The starting design is a 115-residue nanobody, modelled against a largely helical face of a lysozyme inhibitor LprI family protein from Sphingobium. Every structure and binding outcome described here comes from computation, not from measurement. Residues are numbered sequentially along each chain, without an antibody numbering scheme.

Target sequence: MISLLLLSEVVRYAPPPCHEKGQAGEERCAAAELAKAEKRLSVAWSKAVQTLRDPARRNTTKAFGQTPINLLTTEQKSWRAWRDAHCDVMAYSMQGTSGEALVRYDCKTGMTLDRVRILEGVGAS

Starting nanobody: QVQLQESGGGLVQPGGSLRLSCAASGSTFSRYVFGWYRQPPGKQREWVATILIGGHTLYADSVKGRFAISRDNAKNTVYLQMNDLKPEDTAVYYCNARKYYRESWGQGTQVTVSS

Folding the sequences together gives this model.
């Protein structure tokens, strides 16, 4: 049996079933994929915050008790601003074409899923 | 970080077909955007096709309806199916992988469309 981590990665990156065709349909599919990734991010965020609030958890110490959630909140805001700016840069090559929105959505989805993995590591030691 | 190797080029008559393959090795294949580019004799390299992380595809106008890019995440391979080939499709074809600003290029495979 391949490890649960390997199976999760395969399932996680499989494209969702979206059968819409044409430019507008492809954009709606890509937007839906981003919305799904945003939901996963919201869940990972809530779990990360919960981890930092629990003083009984293994890697929370009094040295960071006053500010860890504020620090993570600042990091999340900075990450989101960077994601959006970076994906504007990536979409620039398709400026003025039907591919611009697709590139932007796909870029944001990939970066958002990367961020989910990072947030899932909050509290690990 | 990712290393790319193209294959499948060759000589083909006008109207014929070829399938190019790009084998990727290294880290997380499924997190890369892949593309095909080509450099015709005496001309600058030009974009041909892109396949996005979610599997959405984009094509240059000159190849729409004739070329199809695909990816197989289980085999870490990207394909370019080229149908109805024309002499102007003659070029060295390069595979490209991008994650953030990090790009990797293959060495290229020659496609020649000639009678």
């Amino acid at each position: 049996m391949i490890s649960l981590l390997l199976l999760s990665e395969v399932v996680r990156y499989a494209p969702p079933p979206c059968h819409e065709k044409g430019q507008a349909g492809e954009e709606r599919c890509a937007a839906a994929e981003l919305a799904k990734a945003e939901k996963r991010l919201s869940v990972a965020w809530s779990k990360a915050v919960q981890t930092l609030r629990d003083p009984a958890r293994r890697n929370t110490t009094k040295a960071f008790g006053q500010t860890p959630i504020n620090l993570l909140t600042t990091e999340q805001k900075s990450w989101r601003a960077w994601r959006d700016a970076h994906c504007d840069v990536m979409a620039y090559s398709m400026q003025g074409t039907s591919g611009e929105a697709l590139v932007r959505y796909d870029c944001k989805t990939g970066m958002t899923l990367d961020r989910v993995r990072i947030l899932e590591g909050v509290g690990a030691s | 970080q990712v290393q790319l190797q193209e294959s499948g080029g060759g000589l083909v008559q006008p109207g014929g077909s070829l399938r190019l393959s790009c084998a990727a090795s290294g880290s997380t294949f499924s997190r890369y955007v892949f593309g095909w580019y080509r450099q015709p004799p005496g001309k600058q390299r030009e974009w041909v096709a892109t396949i996005l992380i979610g599997g959405h595809t984009l094509y240059a106008d000159s190849v729409k309806g004739r070329f199809a890019i695909s990816r197989d995440n289980a085999k870490n391979t990207v394909y370019l199916q080229m149908n109805d080939l024309k002499p102007e499709d003659t070029a060295v074809y390069y595979c490209n992988a991008r994650k953030y600003y990090r790009e990797s290029w293959g060495q290229g495979t020659q496609v020649t469309v000639s009678s």

In CDR1, Arg31 forms a salt bridge with the target's Asp114 and rests against Leu113. In CDR2, the backbones of Ile53 and Gly54 hydrogen-bond to the target's Asp106, Leu52 covers its Leu102, Val103 and Asp106, and His56 meets its Ala30 and Leu102. In CDR3, Tyr100 lies against the target's Trp82, His86 and Met111 and hydrogen-bonds to Asp114, while Tyr101 hydrogen-bonds to the target's His86 and packs against His86, Val89 and Met90. Each mutant is made from, and compared with, the incumbent, meaning the best design so far.

Following Y100F and Y101W in CDR3, the nanobody is predicted to bind far less tightly. No reliable pose emerges. Phenylalanine lacks the hydroxyl that can reach the target's Asp114, and tryptophan brings a larger ring to its His86, so either substitution could be responsible.

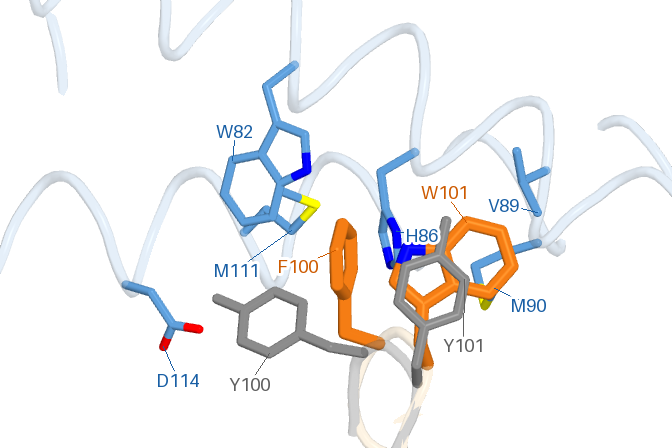
Y100F and Y101W on the incumbent's pose near the target's Trp82, His86, Met90 and Asp114, with old side chains gray, new ones orange and target residues blue. Only one of the repeated predictions is pictured each time, with dashes for its possible hydrogen bonds; a bond that most other predictions lack is treated as absent in the text.

With G54A in CDR2 and Y101D in CDR3, the expected result is essentially no change in binding. Ala54 keeps the backbone hydrogen bond to the target's Asp106. Asp101 gives up the tyrosine's hydrogen bond and packing and only grazes the target's His86. Either those contacts are dispensable or the alanine compensates. The starting design stays.

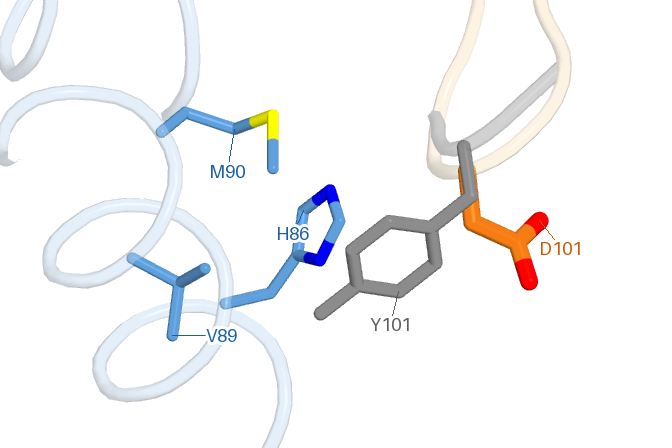
Y101D beside the target's His86, Val89 and Met90.

Put simply, I53R and L58N, both in CDR2, make the nanobody stick less tightly in the prediction. Its placement becomes uncertain. Ile53 bonded to the target's Asp106 through its backbone, and Leu58 only skimmed the target's Met94, Gly99, Leu102 and Val103. Polar replacements may suit these surroundings poorly, although the contacts do not settle the cause.

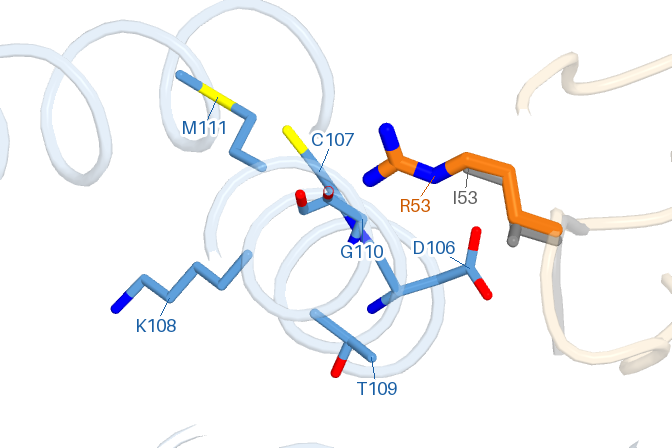
I53R on the incumbent's pose, near the target's Asp106, Thr109 and Gly110.

Once I53Y and Y101F are introduced, the nanobody becomes a weaker predicted binder, with no dependable pose. Phe101 cannot make the tyrosine's hydrogen bond to the target's His86. Asp101 lost that bond too without a net penalty, however, so the bulky ring at nanobody position 53 is also a suspect.

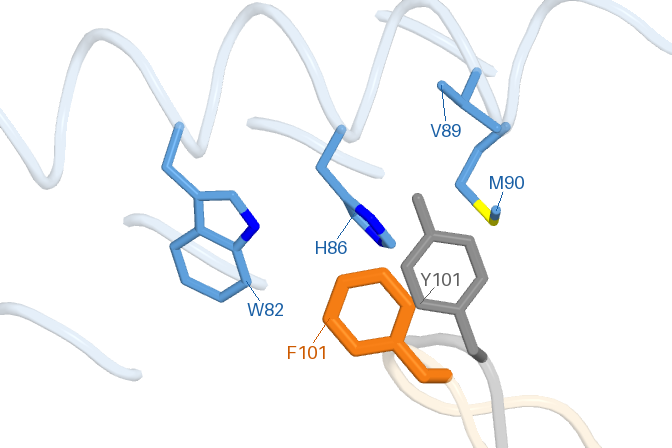
Y101F on the incumbent's pose, beside the target's Trp82, His86, Val89 and Met90.

Carrying S30Y in CDR1 and H56V in CDR2, the mutant is expected to fall far behind the incumbent. The model cannot place it with confidence. The nanobody's Ser30 only brushed the target's Tyr13, where a large ring might crowd, and valine may be too short to replace His56 against the target's Ala30 and Leu102.

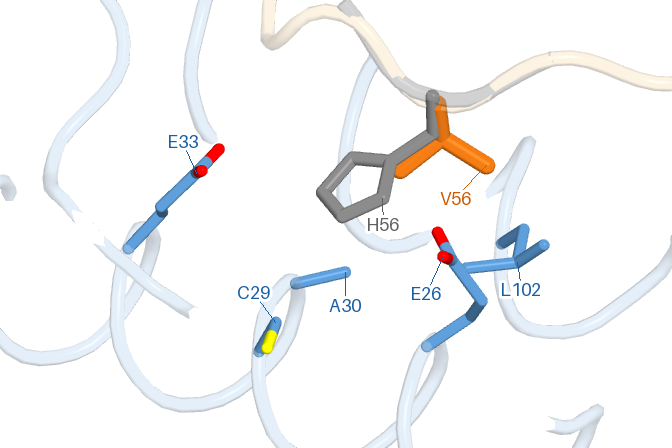
H56V on the incumbent's pose, near the target's Glu26, Ala30 and Leu102.

Following R31N in CDR1 and Y100A in CDR3, predicted binding drops sharply, and no clear pose remains. Asparagine cannot form the arginine's salt bridge, and alanine removes both the tyrosine's hydrogen bond and the ring that covered the target's Trp82, His86 and Met111. Stripping both partners from the target's Asp114 is a plausible cause.

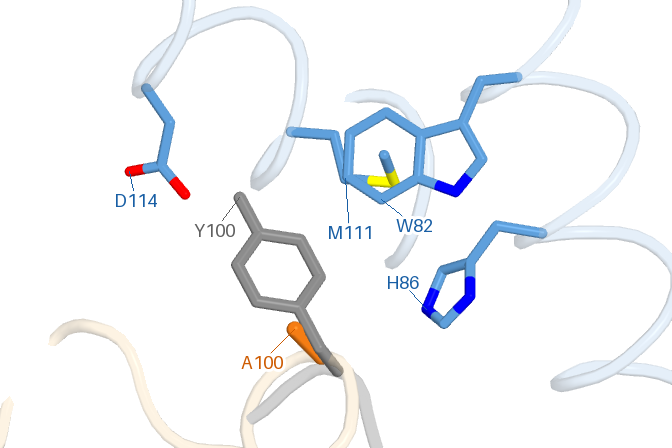
Y100A on the incumbent's pose, facing the target's Trp82, His86, Met111 and Asp114.

Were the nanobody to take on L52Q and Y101N, the result would be a large predicted loss of binding. The pose is unresolved. Glutamine puts a polar amide where leucine covered the target's hydrophobic Leu102 and Val103. Since the similarly sized aspartate was tolerated at nanobody position 101, L52Q seems the likelier problem.

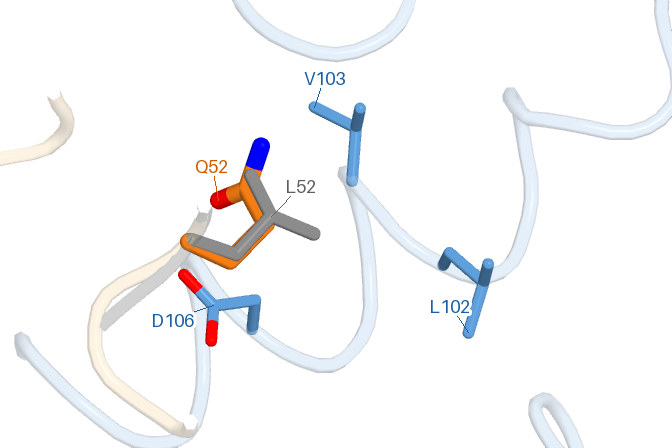
L52Q on the incumbent's pose, against the target's Leu102, Val103 and Asp106.

Put simply, G54A with R102D in CDR3 makes the nanobody stick more tightly in the model. Ala54 retains the backbone hydrogen bond to the target's Asp106, and neighbouring Ile53 now packs against that aspartate too. Nanobody position 102 makes no lasting contact as either arginine or aspartate. Alanine may steady CDR2, or the charge reversal may act indirectly, but neither is tested alone. Both carry forward in the new incumbent.

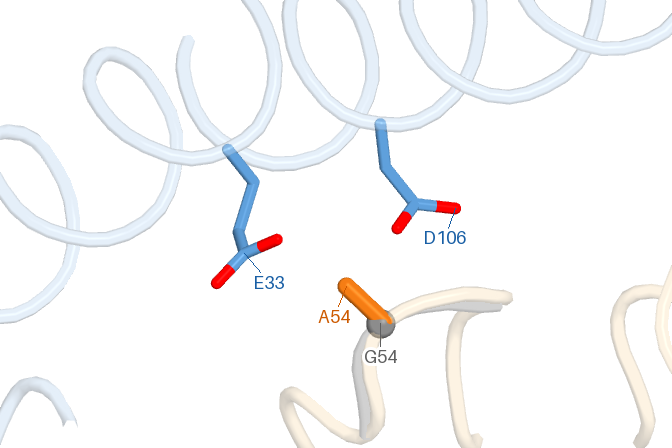
G54A beside the target's Glu33 and Asp106.

Once H56F and Y101G are introduced, the nanobody is computed to be a weaker binder. Phe56 keeps the histidine's contacts with the target's Glu26, Ala30 and Leu102 and adds Cys29. Gly101 abandons the packing against the target's His86, Val89 and Met90, leaving a faint touch on His86, and the pose shifts. The emptied, more flexible CDR3 position may outweigh anything the phenyl ring adds.

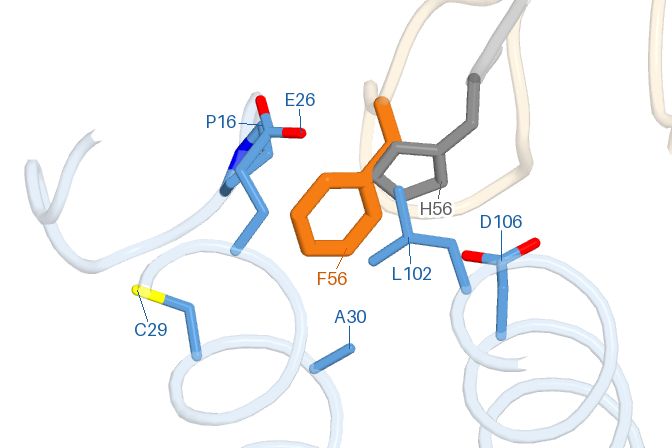
H56F among the target's Glu26, Cys29, Ala30 and Leu102.

With A54S and L58V in CDR2, the mutant is predicted to underperform the incumbent by a wide margin. No trustworthy pose is found. Serine could in principle keep the backbone bond to the target's Asp106, and Leu58 was only at the fringe of the interface, so the contacts do not explain so large a loss.

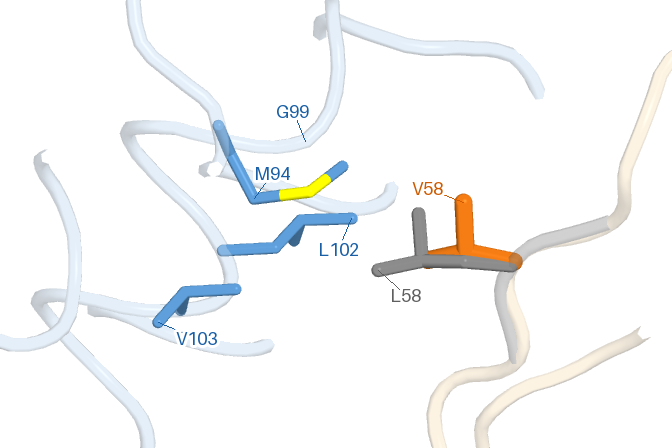
L58V on the incumbent's pose, near the target's Met94, Gly99, Leu102 and Val103.

Following L52F and A54G, the nanobody is expected to bind much less tightly, and its pose becomes uncertain. Glycine at position 54 was compatible with the starting pose, which points toward Phe52. A rigid ring may not fit where leucine nestled against the target's Leu102, Val103 and Asp106.

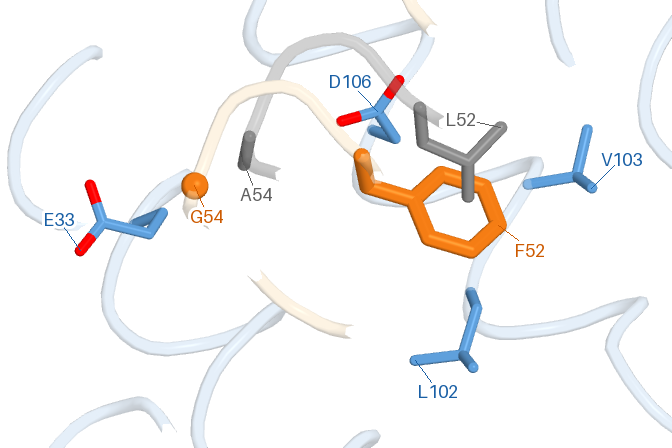
L52F and A54G near the target's Glu33, Leu102, Val103 and Asp106.

Adding R31D and H56L brings a large computed loss of binding, without a settled pose. Aspartate replaces the salt bridge to the target's Asp114 with a charge that would be expected to repel it. Leucine also takes away the flat ring that lay against the target's Glu26, Ala30 and Leu102, so the blame may be shared.

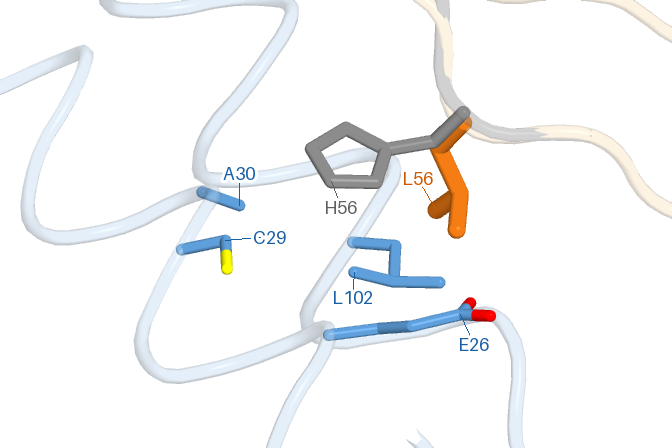
H56L on the incumbent's pose, beside the target's Glu26, Cys29, Ala30 and Leu102.

Put simply, T28F in CDR1 with H56F makes the nanobody a tighter predicted binder. Thr28 had no persistent contact, whereas Phe28 lies against the target's Arg117, an appropriate partner for an aromatic face. Phe56 keeps the target's Ala30 and Leu102 and trades Glu26 for Cys29. Either ring could supply the gain, and both pass into the new incumbent.

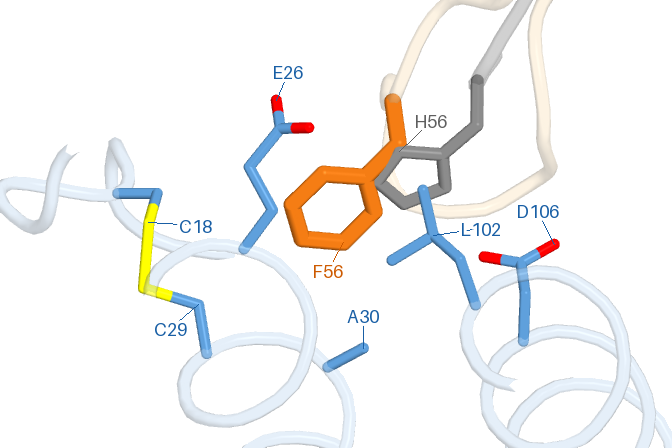
H56F among the target's Cys18, Glu26, Cys29, Ala30 and Leu102.

Once L52W and A54P are introduced, the nanobody becomes a far weaker binder in the prediction. It has no convincing pose. Tryptophan is bulkier still than phenylalanine against the target's Leu102 and Val103, and proline has no backbone NH to donate to the target's Asp106. Either could dislodge CDR2.

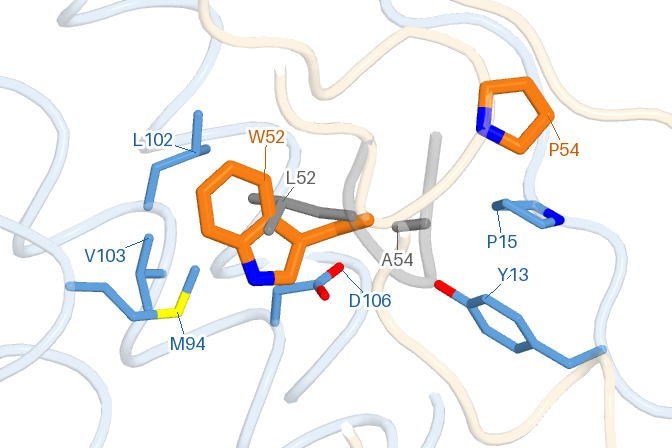
L52W and A54P on the incumbent's pose, near the target's Pro15, Leu102, Val103 and Asp106.

With F56L in CDR2 and R98W in CDR3, the mutant is expected to trail the incumbent badly. The model again finds no reliable placement. Leucine removes the ring from the target's Cys29, Ala30 and Leu102, while tryptophan adds bulk where Arg98 only brushed the target's Met90. Every aliphatic residue tried at nanobody position 56 has accompanied a large loss, though always with a second substitution.

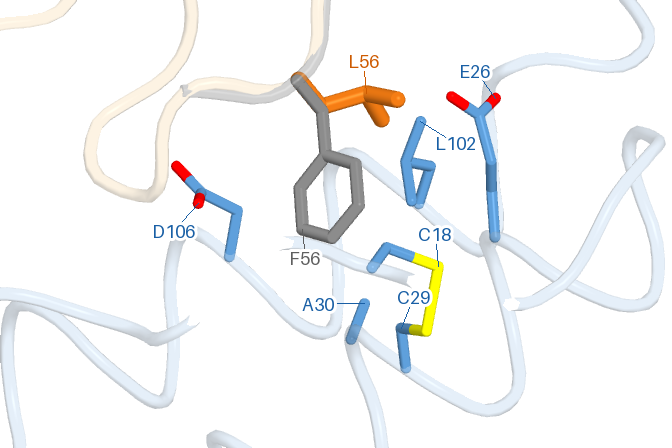
F56L on the incumbent's pose, beside the target's Cys29, Ala30 and Leu102.

Following I53Y and Y101I, predicted binding is far weaker. Tyr53 keeps the backbone bond to the target's Asp106 and gains packing against its Thr109, Gly110 and Leu113, but Ile101 loses steady contact altogether. The nanobody's Arg31 loses its packing and hydrogen bond with the target's Gly110 and comes close to the like-charged Arg117, while Tyr100 leaves the target's His86. Tyr53 may be displacing Arg31, showing how new contacts can come at a neighbour's expense.

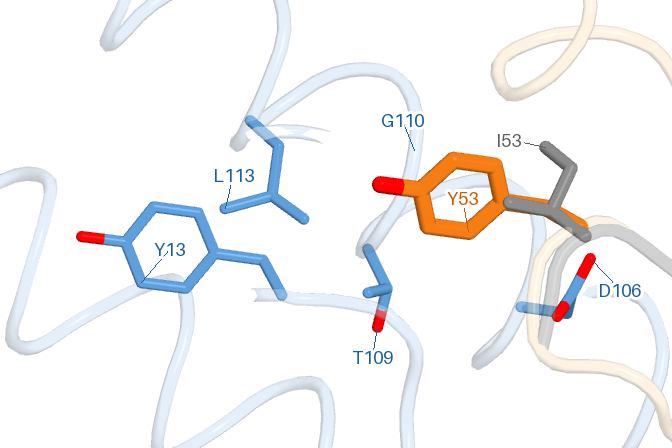
I53Y near the target's Tyr13, Asp106, Thr109, Gly110 and Leu113.

Were the nanobody to take on A54L and F56H, the result would be a predicted improvement in binding. Leu54 preserves the backbone bond to the target's Asp106 and now packs against its Pro15, Ala30, Glu33 and Asp106. The restored His56 meets the target's Glu26 and Leu102, giving up Cys29 and Ala30. Elsewhere, Arg31 gains the target's Tyr13 but loses its hydrogen bond to the Gly110 backbone, and Leu58 settles onto the target's Met94. Leucine plausibly fills space that alanine left open, though its effect is not isolated. This mutant becomes the incumbent.

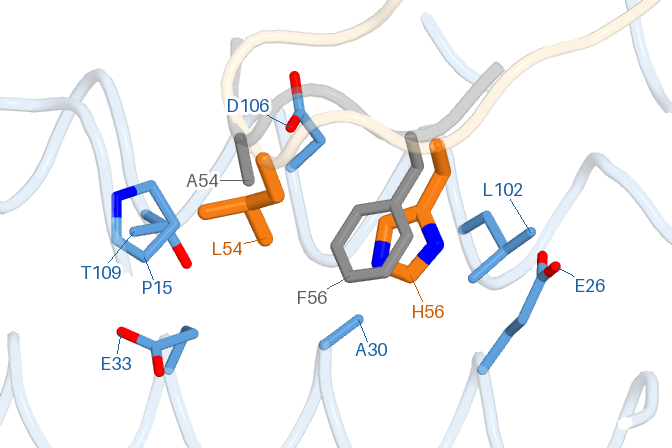
F56H and A54L among the target's Pro15, Glu26, Ala30, Glu33, Leu102 and Asp106.

Put simply, F28L and L52F make the nanobody stick far less tightly in the model, with no secure pose. Leu28 replaces a ring that lay against the target's Glu9 and Arg117, and Phe52 again enlarges the side chain facing its Leu102 and Val103. Every replacement of Leu52 has come with a large loss, which suggests a snug hydrophobic fit.

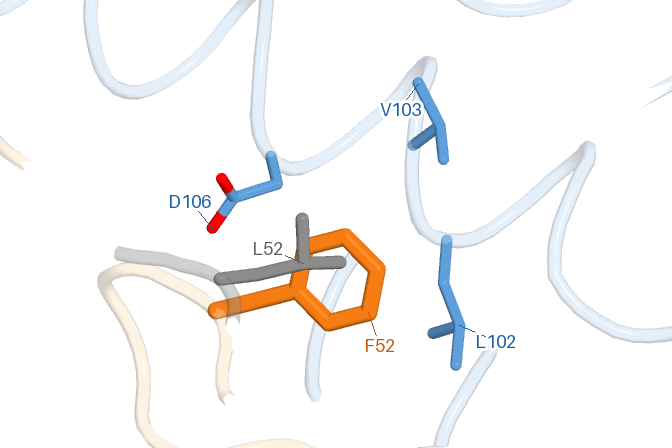
L52F against the target's Leu102, Val103 and Asp106.

Once F28Q and H56F are introduced, the nanobody is predicted to be neither tighter nor weaker to any clear degree. Gln28 loses the target's Glu9 and only skims Arg117, while Phe56 adds the target's Cys18 and Ala30 to Glu26 and Leu102. Arg31 lets go of the target's Tyr13, and Leu58 no longer packs against its Met94. Gains and losses may cancel, or neither substitution may matter much. The incumbent stays.

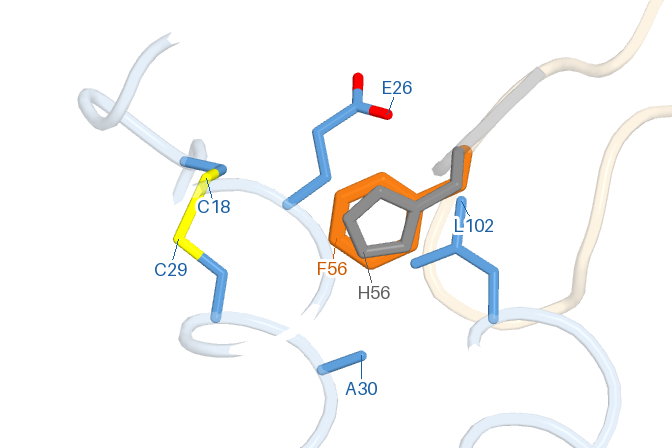
H56F among the target's Cys18, Glu26, Cys29, Ala30 and Leu102.

The best design overall is therefore the mutant produced by A54L and F56H, which differs from the start by T28F, G54L and R102D. It is predicted to bind far better than the starting nanobody, although its modelled interface is only moderately certain.

Final nanobody: QVQLQESGGGLVQPGGSLRLSCAASGSFFSRYVFGWYRQPPGKQREWVATILILGHTLYADSVKGRFAISRDNAKNTVYLQMNDLKPEDTAVYYCNARKYYDESWGQGTQVTVSS

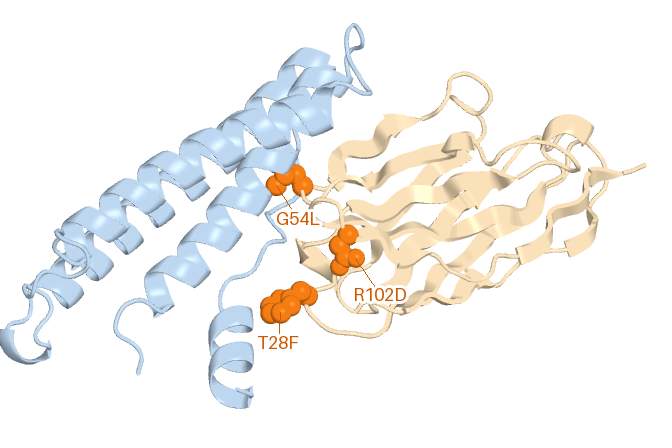
The whole final complex, with the target pale blue, the nanobody pale orange and the side chains that differ from the start shown as orange spheres.

Against this target, the predictions favor a binder that engages both Asp106 and Asp114. The target's Asp106 takes backbone hydrogen bonds from nanobody positions 53 and 54, and its Asp114 pairs with Arg31 and Tyr100, whose ring also covers the target's Trp82, His86 and Met111. Around these anchors, the models favor leucine at position 52 for the target's Leu102 and Val103, isoleucine at 53, and leucine at 54 reaching toward the target's Pro15, Ala30 and Glu33. Position 56 appears to suit a flat ring, either histidine or phenylalanine, and Leu58 is best retained beside the target's Met94.

The evidence is softer elsewhere. Phe28 adds contact with the target's Glu9 and Arg117, and Tyr101 covers its His86 and Met90, yet each was replaced in one mutant without a net predicted loss. The nanobody's Asp102 has no direct contact to explain its presence. The predictions disfavor polar or aromatic residues at 52, arginine or tyrosine at 53, proline at 54, aliphatic residues at 56, and the loss of Arg31 or Tyr100. Because substitutions were always made in pairs, these preferences remain inferences about each position.